The surface this nanobody covers is made of helices and a short neighboring strand, with aromatic and aliphatic side chains lying among charged ones. It belongs to a plasmid stabilization protein from Hyphomicrobiales, and the sequence may be just one domain of that protein. All structures here are models, so every effect on binding is a prediction, not a measurement.

Target: MRVFVTDAAWDDMLDIVRTVARDNPQRADTFLDELYDACRDIGRFPLASPPLPDRPAAGIRRKVHGNYLIFYRLQAGTVEILRLVHGARDYERLLFPEG

Starting nanobody: QVQLVESGGGLAQAGGSLRLSCAASGRSVRYLTIAWFRQPPGKEREFVAAGIGLGPSTYYADSVKGRFTISRDNAKNTVYLQMNSLKPEDTAVYYCAADRGIAGTDESEYDYWGQGTQVTVSS

A model of the two together, with the target as the first chain:
């Protein structure tokens, strides 16, 4: 399944890599590759993660990658990567700004 | 609606260097996966290199690894392919390709293509 990445998700990936680069520049060289490959794996197994239990009608699914969560949706035969966030973060407002 | 224009091709001697440019318009290269493909004379088009987002992450075909380097200039919205230690087998038409999502080494994964630029490496 083809994988589309939203502008917000691109910005999230780059912000994560920038944060990693501050602490360990050598890890930043490969961490973007890891996030990219994790998004590709979603395209291979789009149903492996269930919809979010608190908001199943939204159709948003969550993949765990290390300390990060990748949020995505299935739409018209494509995977749409919505956001990537650190797992300790309160992501509710990012995904559902209207409540 | 992304448009790509390649430049920088030409004639080089074996062991020489060339730098190809891919100027993008319609969308920032920061939001694109951009790859280089090449088509040698009488052969199918093959993957060369890809850059992922704005990061340093890159992916290279084994045949060019260590010799070719992909890079970006976001201010000019341009992607480069620096080709060092050129060999006669690097002779090909080089194409810049882009996708708005996750793409790998398969050319069918890329929606946007440039016109191509000829690189000829003589002995």
């Amino acid at each position: 399944m083809r994988v589309f990445v939203t502008d917000a998700a691109w910005d999230d990936m780059l912000d994560i890599v920038r944060t990693v680069a501050r602490d360990n520049p050598q890890r930043a060289d490969t961490f973007l590759d890891e996030l990219y490959d994790a998004c590709r794996d979603i395209g291979r197994f789009p149903l492996a993660s269930p919809p979010l239990p608190d908001r199943p009608a939204a159709g948003i699914r969550r993949k765990v990658h290390g300390n990060y969560l990748i949020f995505y949706r299935l739409q018209a035969g494509t995977v749409e990567i919505l956001r990537l966030v650190h797992g300790a973060r309160d992501y509710e407002r990012l995904l559902f700004p209207e409540g | 609606q992304v448009q790509l224009v390649e430049s920088g091709g030409g004639l080089a001697q074996a062991g020489g260097s060339l730098r190809l440019s891919c100027a993008a318009s319609g969308r920032s290269v920061r939001y694109l996966t951009i790859a280089w493909f090449r088509q040698p004379p009488g052969k199918e088009r093959e993957f060369v290199a890809a850059g992922i987002g704005l990061g340093p992450s890159t992916y290279y075909a084994d045949s060019v690894k260590g010799r070719f380097t992909i890079s970006r200039d976001n201010a000019k919205n341009t992607v480069y392919l620096q080709m060092n230690s050129l060999k006669p087998e690097d002779t090909a038409v080089y194409y810049c390709a882009a996708d708005r999502g996750i793409a790998g080494t398969d050319e069918s994964e890329y929606d946007y293509w440039g016109q191509g630029t000829q690189v000829t490496v003589s002995s």

Residues are numbered sequentially along each chain, without an antibody numbering scheme. Each round makes substitutions in the binder and compares the result with the incumbent, the best design so far, which is initially the starting nanobody.

Problem: What does Y31R/D99K do to the complex?

Solution: Predicted affinity falls sharply, and the variant has no reliable docked position. In the incumbent, CDR1 Tyr31 lies against the target's Asp7, Trp10 and Asp11 and hydrogen-bonds to the latter two, while CDR3 Asp99 forms a salt bridge with target Arg2. Arginine gives up the aromatic ring, and lysine puts a positive charge near another. Either could be responsible.

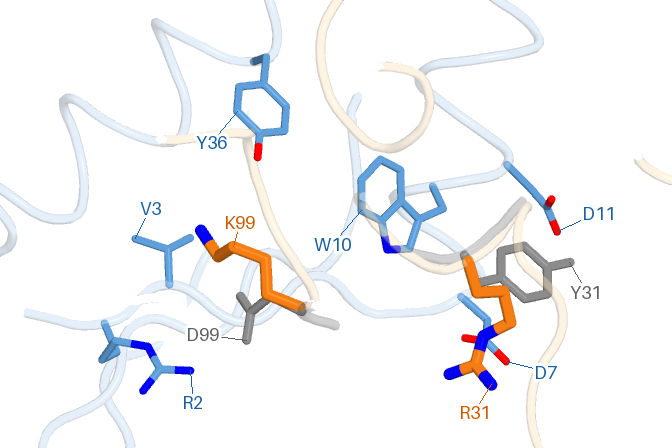
Y31R/D99K laid onto the earlier pose near target Arg2, Asp7, Trp10 and Asp11, with old side chains gray, new ones orange and target residues blue. Only one of the repeated predictions is pictured each time, with dashes for its possible hydrogen bonds; the discussion ignores those that don't recur across predictions.

Problem: How does the binder fare with T33W/A103W?

Solution: It is a far poorer predicted binder, and its placement becomes uncertain. CDR1 Thr33 hydrogen-bonds to target Tyr36, and the backbone of CDR3 Ala103 bonds to Tyr36 and Arg40. Both residues are small and close to the target, so tryptophan may be too bulky at one or both sites.

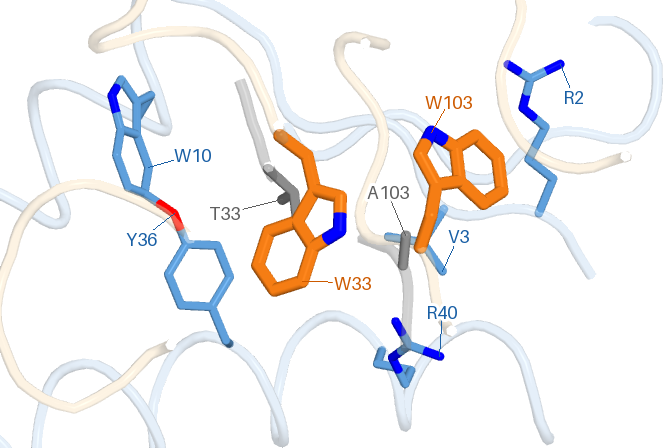
T33W/A103W near target Trp10, Tyr36 and Arg40.

Problem: What follows from I52F/R100L?

Solution: The pair is predicted to weaken binding greatly, leaving no dependable pose. CDR2 Ile52 nestles among the target's Trp10, Leu32 and Tyr36, and CDR3 Arg100 rests on target Phe4. A rigid ring might crowd the space isoleucine fills, but the two effects cannot be separated.

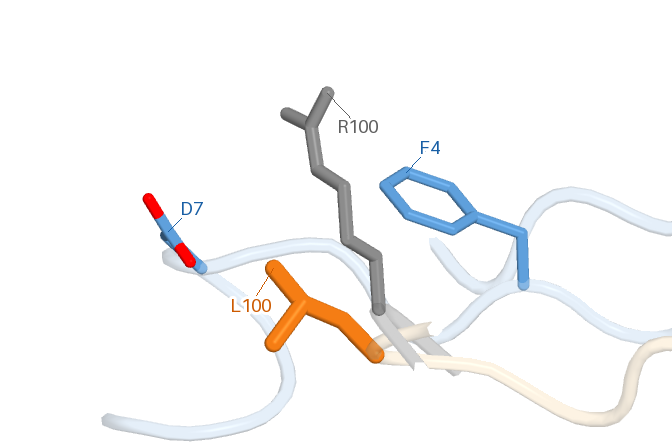
R100L beside target Phe4 and Asp7.

Problem: What happens when I52V/I102V shortens two isoleucines?

Solution: Predicted affinity is much lower, and the binding mode is unresolved. CDR3 Ile102 makes a backbone hydrogen bond with Val3 in the target's strand and packs among Val3, Val5, Tyr36, Cys39 and Arg40. Each valine is one carbon shorter, which may loosen the fit here or at position 52.

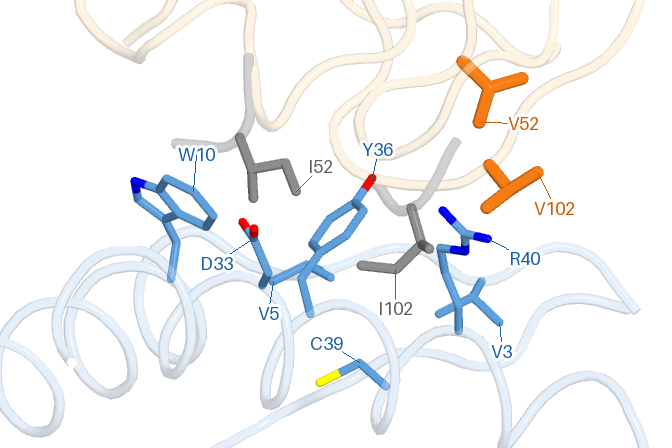
I52V/I102V among target Val3, Val5, Trp10, Tyr36 and Cys39.

Problem: How does Y31M/L32V in CDR1 compare with the incumbent?

Solution: It is predicted to destabilize the complex severely, with no convincing pose. The binder's Leu32 only grazes target Trp10, whereas Tyr31 both packs and hydrogen-bonds. Methionine lacks the ring and hydroxyl, making it the likelier cause, though valine could also alter the loop's shape.

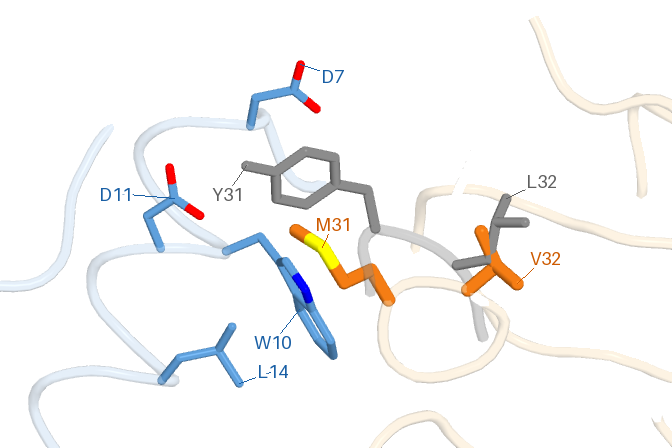
Y31M/L32V near target Asp7, Trp10, Asp11 and Leu14.

Problem: What does I102V do on its own?

Solution: Predicted affinity drops steeply, and the binder cannot be placed reliably. This substitution alone is therefore enough for a loss like that of I52V/I102V, leaving the effect of I52V unknown. Valine keeps the backbone and the branching, so the missing carbon probably matters for filling the space between the target's strand and helix.

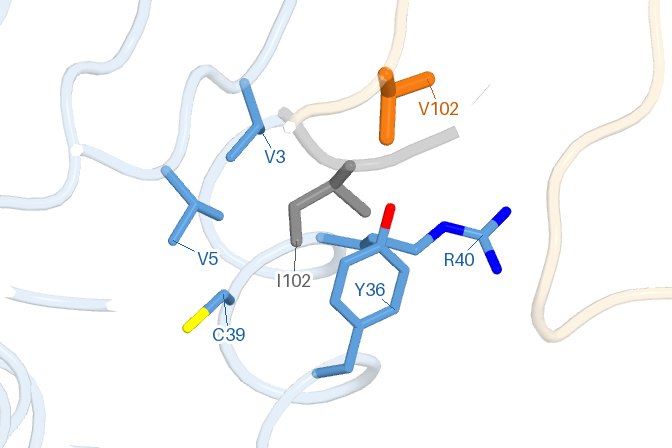
I102V among target Val3, Val5, Tyr36, Cys39 and Arg40.

Problem: What is the effect of Y31G?

Solution: The variant is a much poorer predicted binder, without a trustworthy pose. Glycine removes the side chain that covers the target's Asp7, Trp10 and Asp11, and it makes the loop more flexible. Together with the arginine and methionine variants, this suggests that tyrosine's broad ring and polar tip suit this partly aromatic, partly acidic patch.

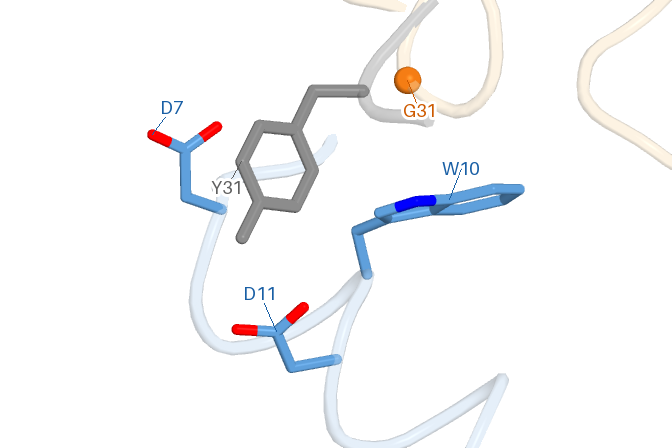
Y31G beside target Asp7, Trp10 and Asp11.

Problem: How does CDR2 respond to L54Y/G55L?

Solution: Predicted binding weakens greatly, and no clear docking emerges. The binder's Leu54 contacts target Leu14, while Gly55 just brushes the target's Leu14 and Leu32. Larger side chains may not fit, or the loop may need a backbone shape that glycine adopts most easily.

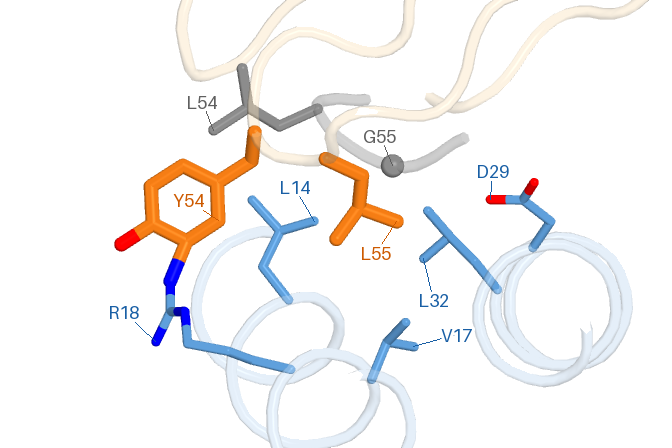
L54Y/G55L near target Leu14, Val17, Asp29 and Leu32.

Problem: What comes of E109A in CDR3?

Solution: Predicted affinity falls a long way, and the pose becomes uncertain. Glu109 forms a salt bridge with target Arg40, which alanine cannot do. Since nothing else changes, that charge pair probably helps hold CDR3 in place.

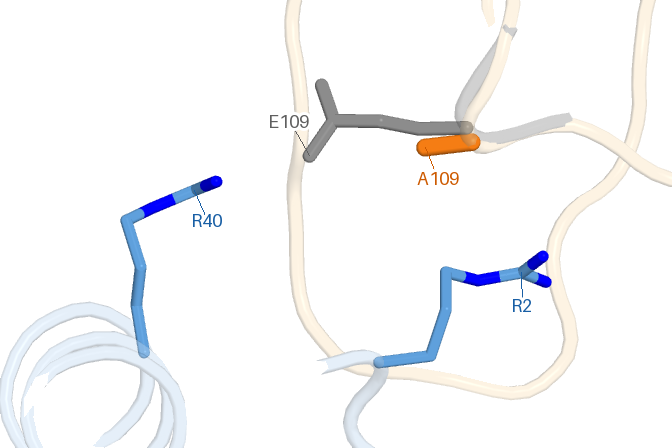
E109A laid onto the earlier pose, near target Arg2 and Arg40.

Problem: What does L54W/G55M do?

Solution: It is predicted to destabilize the complex heavily, with no credible placement. Like L54Y/G55L, it puts an aromatic ring in place of the leucine touching target Leu14 and also removes the glycine. Crowding or loop strain would fit both results, and neither position is tested alone.

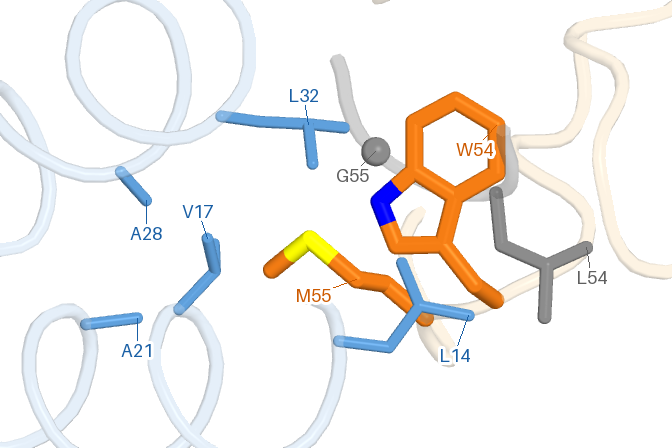
L54W/G55M near target Leu14, Val17, Ala28 and Leu32.

Problem: How does the chemically conservative pair R100K/I102L fare?

Solution: Predicted affinity is lower, though the binder still docks. Lys100 keeps the contact with target Phe4. Leu102 gains packing on target Trp10 and a backbone hydrogen bond to Arg40, but loses both its packing and its backbone bond with Val3. Elsewhere, the binder's Thr33 and Ala103 lose hydrogen bonds to Tyr36 and Arg40 respectively, and Ser57 leaves target Leu32. Leucine's different branching may pull the loop off the strand, although lysine could contribute.

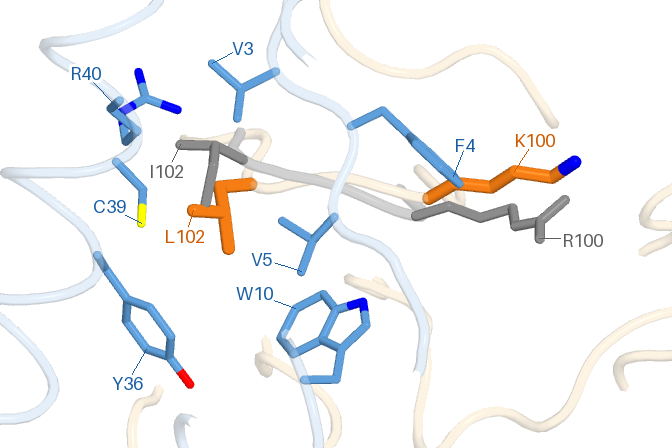
R100K/I102L near target Val3, Phe4, Val5, Trp10, Tyr36 and Arg40.

Problem: What results from S57K/I102W?

Solution: This is a far poorer predicted binder, with no settled pose. CDR2 Ser57 touches target Leu32 and hydrogen-bonds to Asp33 and the backbone of Asp29, an arrangement that a long lysine may not reproduce. Tryptophan may also overfill the site of binder Ile102, which would agree with the earlier signs of a shape-sensitive fit.

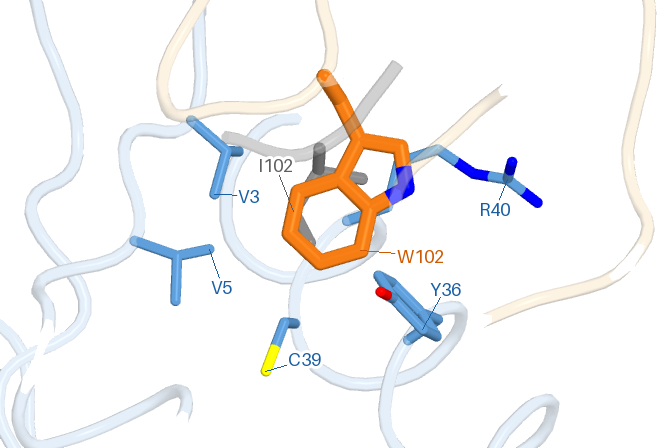
I102W among target Val3, Val5, Tyr36, Cys39 and Arg40.

Problem: What does G53A/P56L do in CDR2?

Solution: Predicted affinity rises sharply, and this variant becomes the incumbent. Gly53 hardly reaches target Trp10, but Ala53 packs against it. Pro56 rests on target Asp29, whereas Leu56 reaches a hydrophobic cluster of Trp10, Met13, Leu14 and Leu32. Burying that surface plausibly outweighs the losses: the binder's Arg30 salt bridge to Asp11, the Thr33 hydrogen bond to Tyr36 and the Ser57 contact with Leu32. The gain belongs to the pair, and both substitutions carry forward.

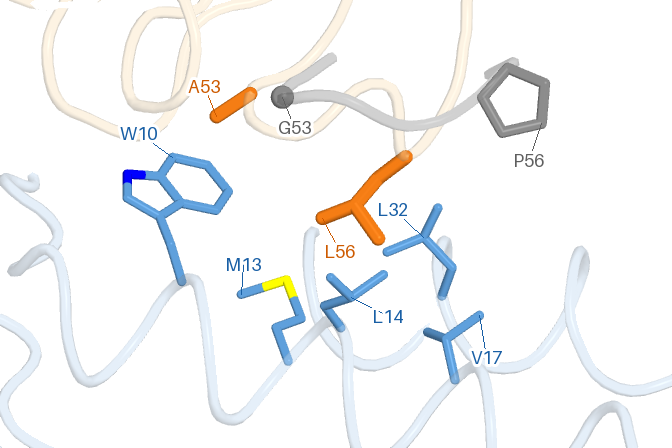
G53A/P56L with the old binder laid onto the new pose, near target Trp10, Met13, Leu14 and Leu32.

Problem: What does Y31G do in the new incumbent?

Solution: Predicted affinity again falls steeply, and the pose is no longer reliable. The incumbent's Tyr31 still covers the target's Asp7, Trp10 and Asp11 and hydrogen-bonds to Asp11. The added CDR2 packing apparently cannot compensate for removing it.

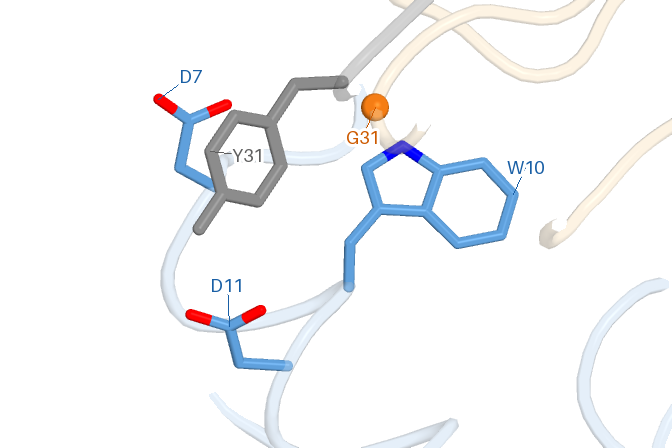
Y31G in the new incumbent, beside target Asp7, Trp10 and Asp11.

Problem: What is the outcome of A53V/R100K?

Solution: The pair is predicted to weaken binding, and the binder shifts. Val53 still touches target Trp10, but Lys100 merely skims that residue, losing Arg100's packing on Phe4 and backbone hydrogen bond with Val5. The binder's Ile52 leaves Trp10 and Tyr36, and Leu56 leaves Trp10, while Ile102 gains target Leu32. Lysine kept the Phe4 contact in R100K/I102L, so the bulkier valine may be driving the shift, though this round cannot establish that.

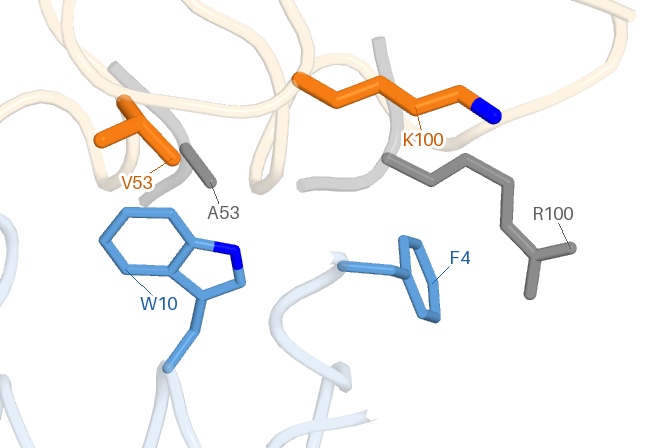
A53V/R100K near target Phe4 and Trp10.

Problem: How does L56V/R100L compare?

Solution: Predicted affinity is far lower. Leu100 preserves the packing on target Phe4 and the backbone bond with Val5. Val56, however, reaches only target Leu32, giving up Trp10, Met13 and Leu14. The contacts point to the shorter side chain at 56, although a cost from losing arginine remains possible.

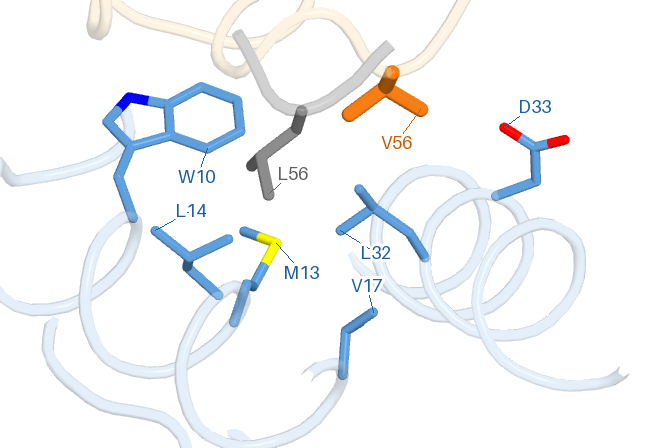
L56V near target Trp10, Met13, Leu14 and Leu32.

Problem: What happens with L56E?

Solution: It is predicted to destabilize the complex greatly. Glu56 loses leucine's hydrophobic contacts and sits near the like charge of target Asp29. The binder's Ser57 gains a hydrogen bond to Asp33, but Tyr31 loses packing on Asp7 and Asp11, and Ile52 loses Trp10. This isolates position 56 as important, probably through both lost burial and charge repulsion.

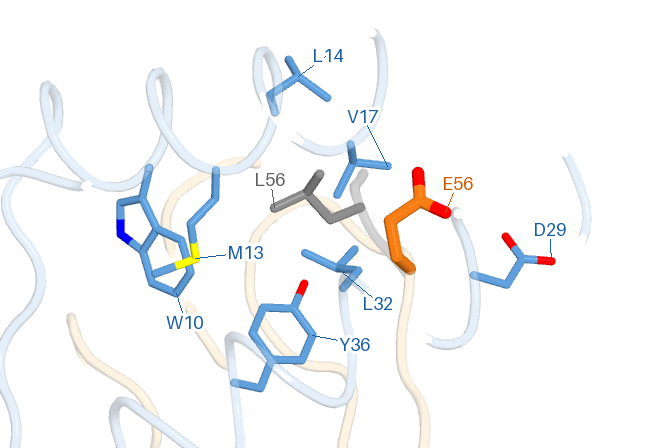
L56E near target Trp10, Met13, Leu14, Asp29 and Leu32.

Problem: What does D99F do in CDR3?

Solution: It is predicted to strengthen binding and joins the incumbent. Asp99's salt bridge with target Arg2 gives way to Phe99 packing against Arg2, Val3 and Phe4. The ring probably gains by covering more of the strand, while binder Asp111 still pairs with Arg2. A negative charge is therefore not required at 99, so its loss alone is unlikely to explain the Y31R/D99K result.

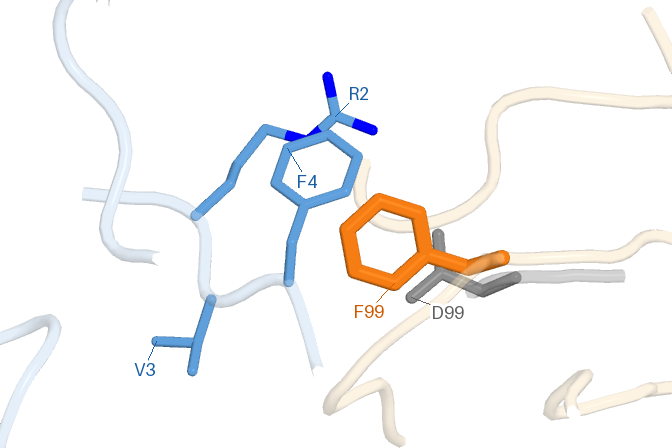
D99F beside target Arg2, Val3 and Phe4.

The best design overall is G53A/P56L/D99F, a far better predicted binder than the starting nanobody, with a confidently modelled interface.

Final nanobody: QVQLVESGGGLAQAGGSLRLSCAASGRSVRYLTIAWFRQPPGKEREFVAAGIALGLSTYYADSVKGRFTISRDNAKNTVYLQMNSLKPEDTAVYYCAAFRGIAGTDESEYDYWGQGTQVTVSS

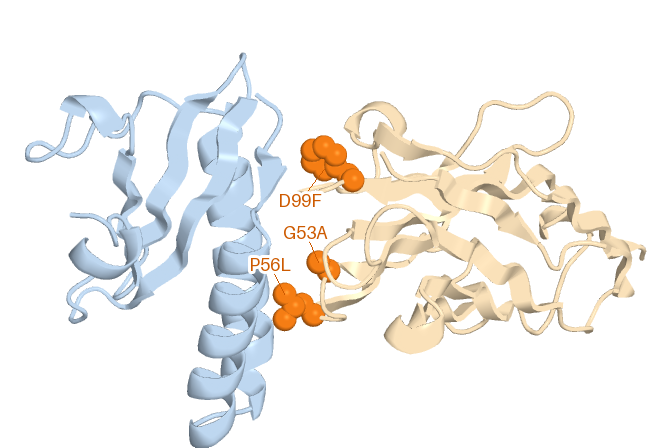
The final complex, with the target pale blue, the binder pale orange and the side chains that differ from the start as orange spheres.

The predictions favor a binder that packs closely around target Trp10 and along the nearby strand. On the helical side, they favor Tyr31 over the target's Asp7, Trp10 and Asp11, and a nonpolar side chain with leucine's reach at 56 for the cluster of Trp10, Met13, Leu14 and Leu32. The binder's Ile52, Ala53 and Leu54 complete this packing. Along the strand, they favor an aromatic ring at 99 and isoleucine at 102, with the backbones of binder residues 100 and 102 bonded to target Val5 and Val3.

Among the charge pairs, binder Glu109 with target Arg40 has the most direct support. Binder Arg27 with Asp7 and Asp111 with Arg2 persist but are untested. The predictions disfavor removing the ring at 31, shortening 102, neutralizing 109 and placing an acid at 56. With less certainty, because the substitutions come in pairs, they also disfavor shortening 56, replacing Gly55 and adding bulk at 33, 52 to 54, 102 or 103.